# Minibinder substitutions against ribosomal protein uL24

The target is large ribosomal subunit protein uL24 from Campylobacter jejuni subsp. jejuni serotype O:6.

Target sequence: MAVKLKIKKGDSVKVITGDDKGKTGKVLAVYPKTLKVVVEGCKIAKKAIKPSEKNPNGGFINKEMPMDISNVAKVQE

Starting binder sequence: SEEELEYEIAEEIDEIADEYEDIPGLARLLTRGFDMMWAGEPERAARIFERAARLAERRGYRELARRLRRIARRLR

Co-folded model of the target and the binder:
């Protein structure tokens, strides 16, 4: 059986290299032309949010950052 | 909504790269702007997208140039 890995939004993937190696998560976004993928729970970075009309005190959020699509593999469903 | 803006722009940039794959050098500029935006350097990303808009305009893609300038303005 030939296995072809086509990663799409909503797929479950496993991180196969880097600091998050071994984690699994759902694909939140895929950018096939720029070769990036955002995976739930992976590559989390803290970002400061500026005070605004909806969030006047500011604060910070944890946000998944894009990683190279080659760093993940689709998990068998 | 700055997080939502980044996702919206990332999607539009990838769509532009797909729609206009025949314009030489465009995908490279779009990828550079994408990366700078996510790295927290929106002013630099905006300058890259303005550069992409000028490339599009030189090639006769007036609507694309407007789209790219709009993206750059949203980042400033």
């Amino acid at each position: 059986m030939a296995v072809k890995l086509k990663i799409k939004k909503g797929d479950s993937v496993k991180v196969i290299t880097g600091d998050d190696k071994g984690k699994t998560g759902k694909v939140l976004a895929v950018y096939p032309k720029t070769l990036k993928v955002v995976v739930e729970g992976c590559k989390i970075a803290k970002k400061a949010i500026k005070p605004s009309e909806k969030n006047p005190n500011g604060g910070f959020i944890n946000k998944e950052m894009p990683m190279d699509i080659s760093n993940v593999a689709k998990v068998q469903e | 909504s700055e997080e939502e803006l980044e996702y919206e722009i990332a999607e539009e940039i990838d769509e532009i790269a797909d729609e206009y794959e025949d314009i030489p050098g465009l995908a490279r500029l779009l990828t550079r702007g994408f990366d700078m935006m996510w790295a927290g350097e929106p002013e630099r990303a905006a300058r890259i997208f303005e550069r992409a808009a000028r490339l599009a305009e030189r090639r006769g893609y007036r609507e694309l140039a407007r789209r790219l300038r709009r993206i750059a303005r949203r980042l400033r």

All structures and changes in binding described here are computed predictions, with no laboratory measurement behind them.

## Contacts with the target's lysines and Pro66

The first design changes the binder's Glu6 to Asp and Asp35 to Ile. Glu6, in helix 1, forms salt bridges with the target's Lys47 and Lys63, and Asp35, in helix 2, forms one with its Lys36. Predicted affinity is higher than for the starting binder, so this design becomes the incumbent, the best so far and the basis for further substitutions. Asp6 keeps the salt bridges, while Ile35 lies against the target's Lys36 and Pro66. The binder's Trp38 also gains contact with the target's Val38 and a hydrogen bond to its Glu64 backbone. Nonpolar contact may be worth more than a charge pair at position 35, although the two substitutions are not separated.

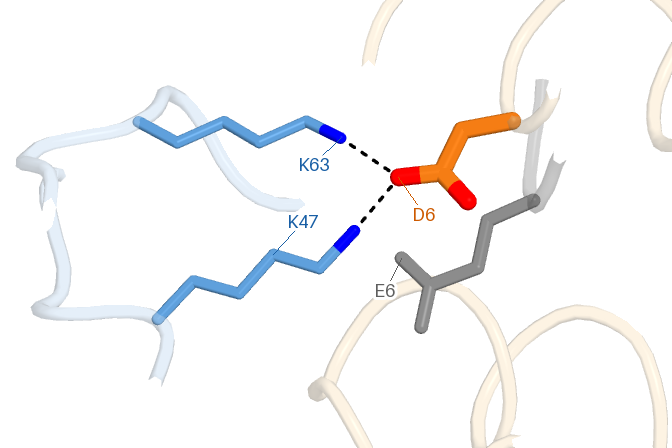
Glu6 to Asp beside the target's Lys47 and Lys63, with the old side chain in gray, the new one in orange and target residues in blue. Here and below, any dashes link polar atoms that lie close in one sampled model; the discussion ignores those that don't recur across predictions.

The next design changes Trp38 to Phe in helix 2, where the indole rests against the target's Val38, Lys63, Met65 and Pro66 and hydrogen-bonds to its Glu64 backbone. The substitution is expected to reduce affinity. The model finds no reliable placement for the binder. Phe is smaller and cannot donate that hydrogen bond, which may matter with these particular neighbors.

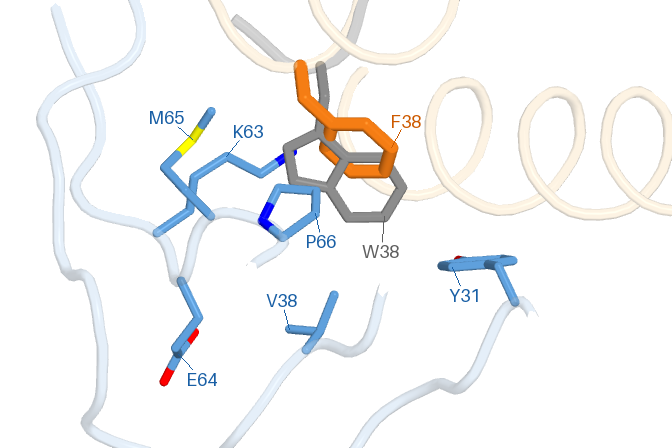
Trp38 to Phe near the target's Val38, Lys63, Glu64, Met65 and Pro66.

## Helix 1 and the target's Ala29 to Thr34

Ala10 to Phe, Asp14 to Trp and Gly40 to Tyr are combined. In helix 1, Ala10 meets the target's Tyr31, while Asp14 contacts its Tyr31 and Lys33 and hydrogen-bonds to the Lys33 and Thr34 backbone and the Thr34 side chain. Gly40, in a binder loop, grazes the target's Lys47. This design scores far below the incumbent, and its binding mode is uncertain. Trp cannot accept hydrogen bonds as Asp does, and any of the added rings could cause crowding.

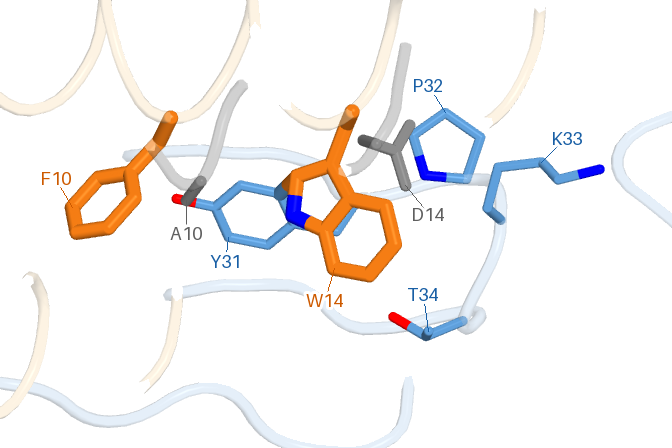
Asp14 to Trp and Ala10 to Phe beside the target's Tyr31, Pro32, Lys33 and Thr34.

Another design pairs Glu2 to Gln with Asp18 to Ser, both in helix 1. Glu2 only brushes the target's Ile49 and Lys50, whereas Asp18 forms a salt bridge with its Lys33. Predicted affinity is much lower, with no dependable model of the complex. Losing the salt bridge is a plausible cause, though both substitutions remove negative charge opposite a lysine-rich surface.

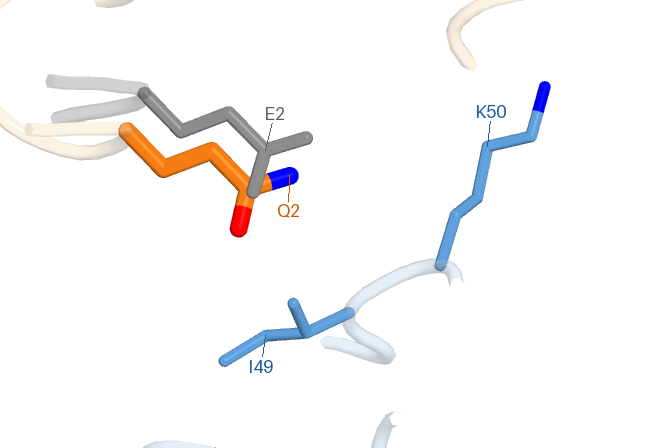
Glu2 to Gln near the target's Ile49 and Lys50.

Tyr7 to Leu is tested with Glu21 to Ala. Tyr7, in helix 1, lies against the target's Ala29, and the loop residue Glu21 has marginal contact with its Lys33. The pair is expected to reduce affinity, and the binder's position becomes unclear. Leu may cover the target's strand less well than an aromatic ring, or the missing charge may contribute.

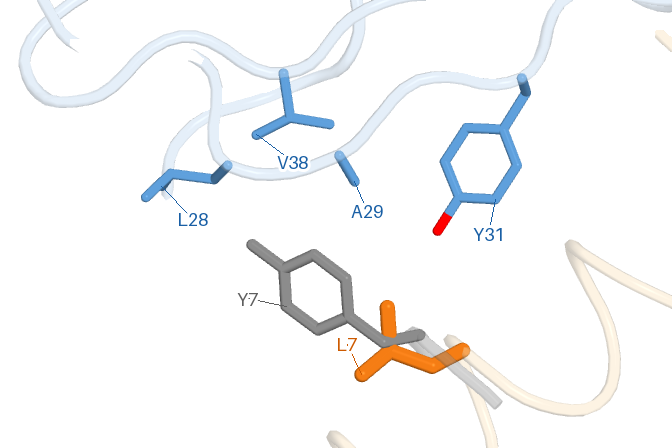
Tyr7 to Leu with the target's Leu28, Ala29, Tyr31 and Val38.

## Helix 2 and the adjoining helices

The following design changes Ala39 to Tyr in helix 2, where the methyl group scarcely reaches the target's Lys47 and Met65. This substitution is expected to enhance affinity and is carried into the new incumbent. Tyr39 sits against the target's Met65. Aromatic rings associate well with methionine, and this one probably covers surface that Ala leaves exposed.

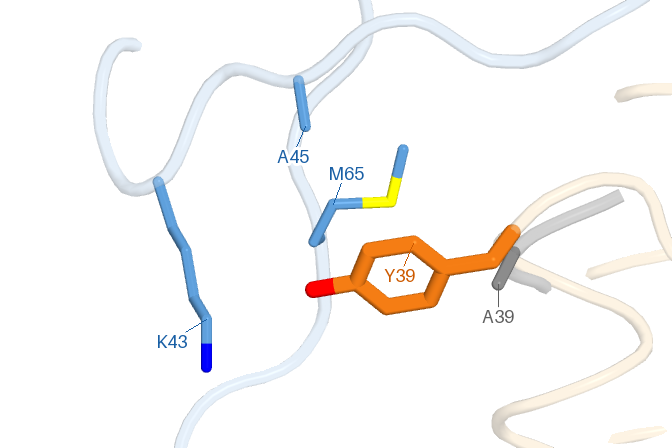
Ala39 to Tyr near the target's Lys43, Ala45 and Met65.

Phe34 to Met alters a helix 2 residue that touches the target's Tyr31, Thr34, Lys36 and Pro66. Predicted affinity is essentially unchanged, and the incumbent stays. Met34 retains contact only with the target's Lys36, suggesting that the ring's wider coverage is dispensable here.

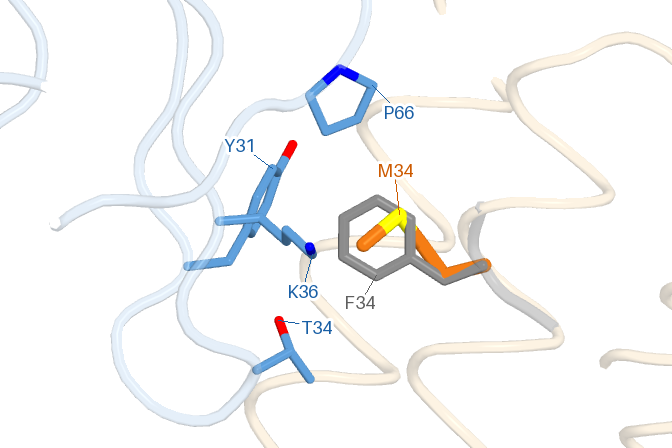
Phe34 to Met among the target's Tyr31, Thr34, Lys36 and Pro66.

Asp6 to Asn is then paired with Ile35 to Val. Asp6 has salt bridges to the target's Lys47 and Lys63, and Ile35 contacts its Lys36 and Pro66. The design scores well below the incumbent. Neutral Asn6 only skims the target's Lys63, and the shorter Val35 hardly reaches its Lys36. Charge pairing and nonpolar contact are lost together, so either could account for the drop.

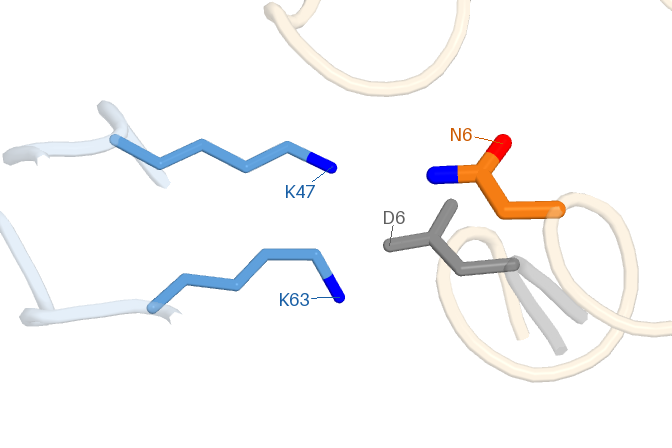
Asp6 to Asn beside the target's Lys47 and Lys63.

In helix 1, Glu2 to Pro accompanies Glu11 to Asn. Glu2 lightly touches the target's Lys47 and Ile49, and Glu11 its Tyr31. Predicted affinity is lower. Pro2 has no consistent contact with the target, while Asn11 remains at the edge of its Tyr31. These small changes explain little, although the reduced negative charge may weaken long-range attraction.

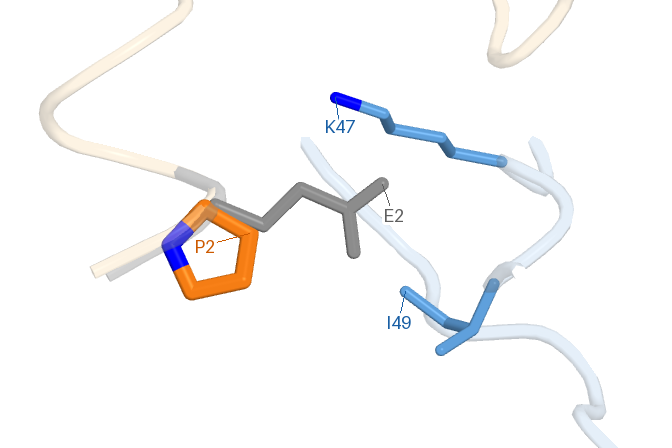
Glu2 to Pro near the target's Lys47 and Ile49.

The next design combines Phe34 to Met, Trp38 to Phe and Pro42 to Ile. Phe34 contacts the target's Tyr31, Thr34, Lys36 and Pro66. Trp38 spans its Val38, Lys63, Met65 and Pro66 and bonds to its Glu64 backbone, and Pro42, in helix 3, grazes its Lys50. Predicted affinity is much higher, and all three substitutions pass into the new incumbent.

Met34 now meets the target's Tyr31 and Lys36, Phe38 meets its Val38 and Pro66, and Ile42 makes no lasting contact. The binder's Tyr7 additionally reaches the target's Val38, and Tyr39 its Ala45. Smaller side chains at 34 and 38 may let the helices settle differently, or Ile42 may act through the binder's fold. No substitution can take the credit: Met34 alone is neutral, and Phe38 alone is unfavorable in the earlier binder, which lacks Tyr39.

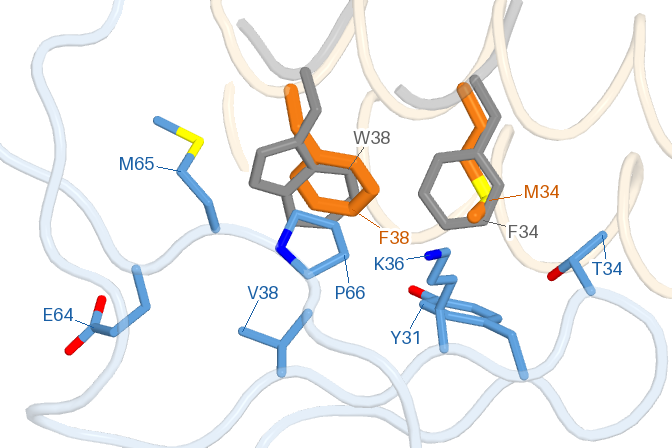
Trp38 to Phe and Phe34 to Met with the target's Tyr31, Lys36, Val38, Met65 and Pro66.

## The target's strands and the loop after helix 2

Tyr7 to Leu returns, this time with Glu11 to Trp. Tyr7 now rests on the target's Ala29 and Val38, while Glu11 only brushes its Tyr31. The design is expected to reduce affinity sharply and yields no trustworthy complex. Both designs containing Leu7 score below their incumbents, consistent with a preference for the ring, but the bulk of Trp11 may also interfere.

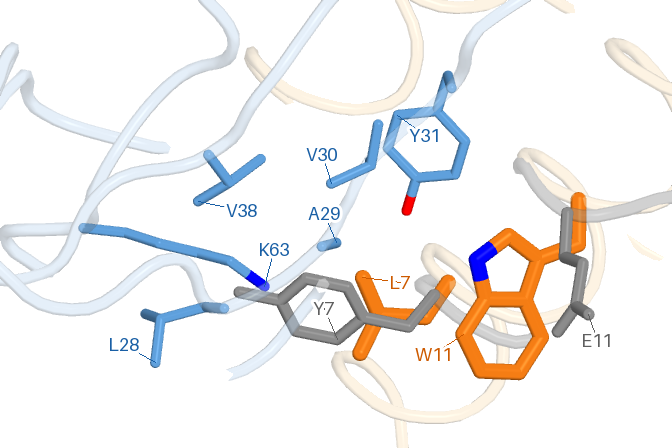
Tyr7 to Leu and Glu11 to Trp near the target's Ala29, Tyr31, Val38 and Lys63.

Glu3 to Arg, Gly40 to Lys and Glu41 to Asp are made together. Glu3, in helix 1, forms a salt bridge with the target's Lys63. In the loop, Gly40 skims the target's Lys47 and Ala48, and Glu41 has no persistent partner. Predicted affinity is far lower, and the binding orientation is unresolved. New positive charges near the target's lysines are probably repulsive, and the loop may also need the flexibility of glycine.

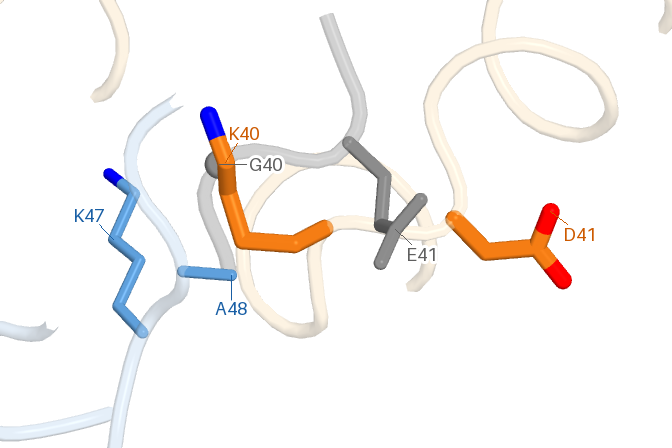
Gly40 to Lys and Glu41 to Asp beside the target's Lys47 and Ala48.

Met34 to Leu replaces a side chain that contacts the target's Tyr31 and Lys36. The design scores about level with the incumbent, which is retained. Leu34 touches the target's Pro66 instead, and the binder's Ile35 loses its own contact with that proline. Position 34 appears to accept different nonpolar side chains of moderate size.

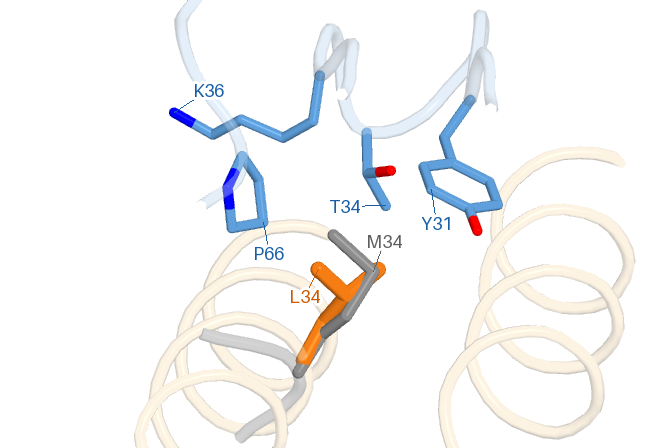
Met34 to Leu among the target's Tyr31, Thr34, Lys36 and Pro66.

Glu41 to Tyr changes a loop residue without a regular target partner. Predicted affinity holds about steady, and the substitution is not kept. Tyr41 reaches the target's Ala48, while the binder's Met34 loses contact with the target's Tyr31. The added contact may be too peripheral to matter, or may be offset by that loss.

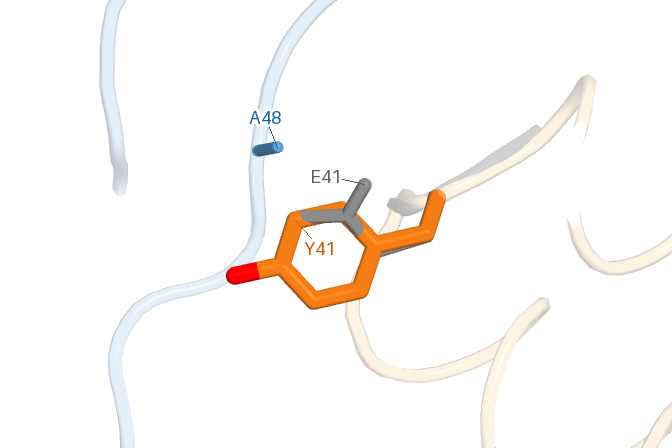
Glu41 to Tyr next to the target's Ala48.

## Polar contacts and nonpolar faces across the binder

One design combines Asp18 to Glu, Ile35 to Glu and Gly40 to Glu. Asp18 has a salt bridge to the target's Lys33, Ile35 contacts its Lys36 and Pro66, and Gly40 lightly touches its Lys47 and Ala48. The set is expected to reduce affinity substantially. Glu18 still touches the target's Lys33 but without a salt bridge, and Glu40 lies against its Lys47. Glu35 gains a salt bridge to the target's Lys36 but leaves Pro66, and the binder's Glu3 loses its salt bridge to the target's Lys63. Extra negative charge thus seems insufficient when it disturbs existing contacts.

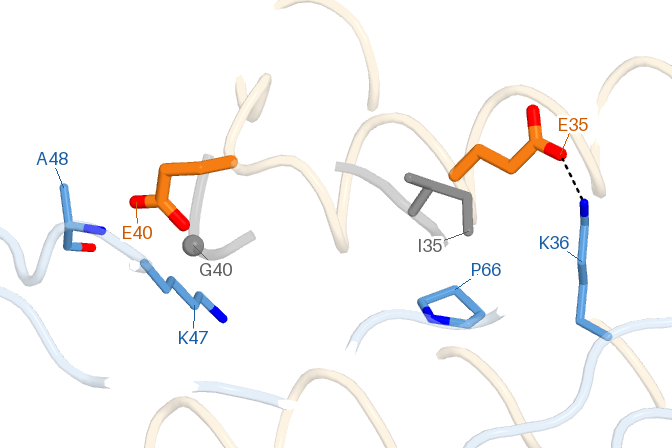
Ile35 to Glu and Gly40 to Glu with the target's Lys36, Lys47, Ala48 and Pro66.

Glu41 to Asn removes a charge that has no stable contact with the target. Predicted affinity is about the same, so the incumbent remains. Asn41 is equally unengaged, which supports the view that this loop position is permissive.

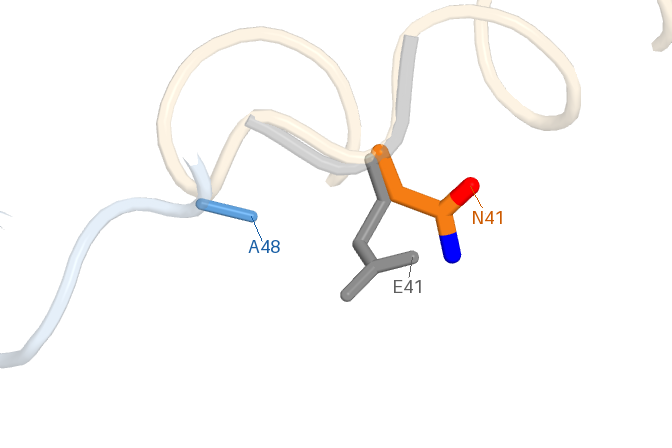
Glu41 to Asn near the target's Ala48.

Asp14 to Thr is paired with Gly40 to Leu. Asp14 touches the target's Tyr31 and hydrogen-bonds to its Lys33 and Thr34, while Gly40 grazes its Lys47 and Ala48. The design scores far below the incumbent, and the model cannot place it with confidence. A hydroxyl is probably a poor replacement for the carboxylate, but both designs that change Asp14 also replace Gly40, so their effects cannot be separated.

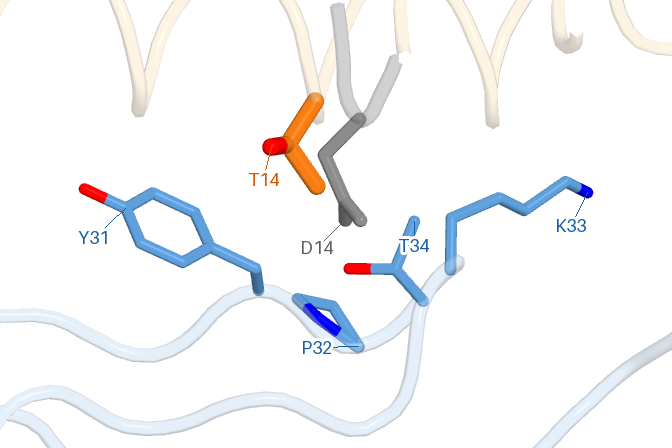
Asp14 to Thr beside the target's Tyr31, Pro32, Lys33 and Thr34.

Glu3 to Asp is combined with Met34 to Trp. Glu3 lies against the target's Lys63 and forms a salt bridge with it, and Met34 contacts its Tyr31 and Lys36. Predicted affinity is markedly lower. Asp3 preserves the salt bridge, Trp34 touches the target's Tyr31, Lys36 and Pro66, and the binder's Phe38 gains contact with the target's Lys63. However, the binder's Tyr7, Thr31 and Ile35 lose contact with the target's Val38, Thr34 and Pro66, respectively. The large indole may displace its neighbors, though the shorter Asp3 could share responsibility.

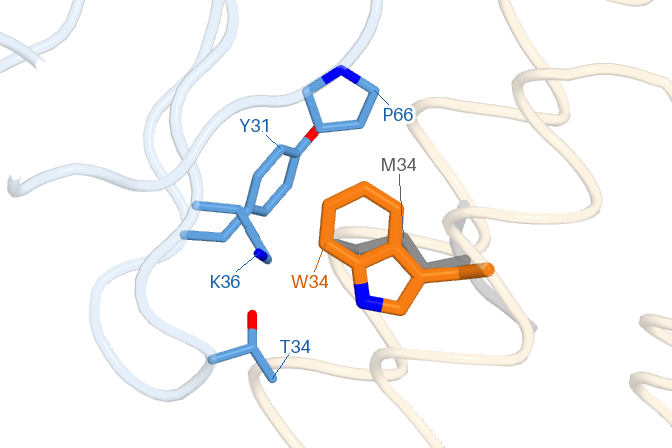
Met34 to Trp among the target's Tyr31, Thr34, Lys36 and Pro66.

## The resulting interface

The best design carries Glu6 to Asp, Phe34 to Met, Asp35 to Ile, Trp38 to Phe, Ala39 to Tyr and Pro42 to Ile. It scores far above the starting binder, and its interface is predicted with confidence.

Best binder sequence: SEEELDYEIAEEIDEIADEYEDIPGLARLLTRGMIMMFYGEIERAARIFERAARLAERRGYRELARRLRRIARRLR

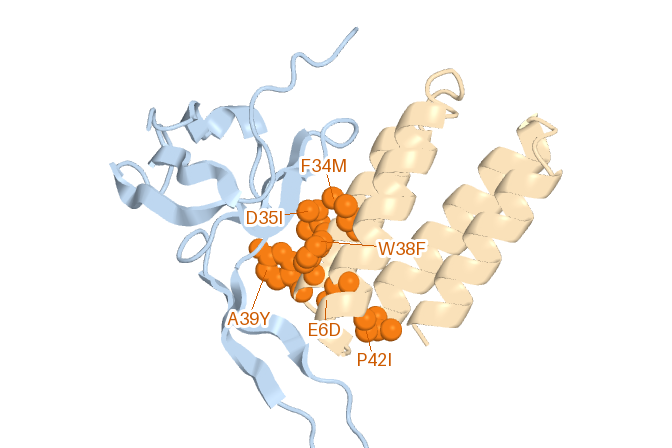
The whole complex, with the target in pale blue, the binder in pale orange and side chains that differ from the start as orange spheres.

On helix 1, the predictions favor acidic residues placed to meet specific partners. The binder's Glu3, Asp6 and Asp18 pair with the target's Lys63, Lys47 and Lys33, respectively, and Asp14 hydrogen-bonds to the target's loop at Lys33 and Thr34. Among these acids, the binder's aromatic Tyr7 covers the target's Ala29 and Val38, and the small Ala10 fits against its Tyr31.

On helix 2, they favor a largely nonpolar face. The binder's position 34 takes Met or Leu, and Ile35 lies across the target's Lys36 and Pro66. Phe38 meets the target's Val38 and Pro66, but is favored only in a design that also has Met34, Tyr39 and Ile42. Tyr39, the only substitution to raise predicted affinity on its own, contacts the target's Ala45 and Met65 and shares a backbone hydrogen bond with its Ala48. The binder's position 41 tolerates Glu, Tyr or Asn.

The predictions disfavor designs that neutralize or reverse the acids of helix 1, shorten Ile35 or make it acidic, add bulk at positions 10, 11 or 14, place Trp at 34, or replace Tyr7 or Gly40. These cautions rest on combined substitutions, so the cost of each one alone remains uncertain.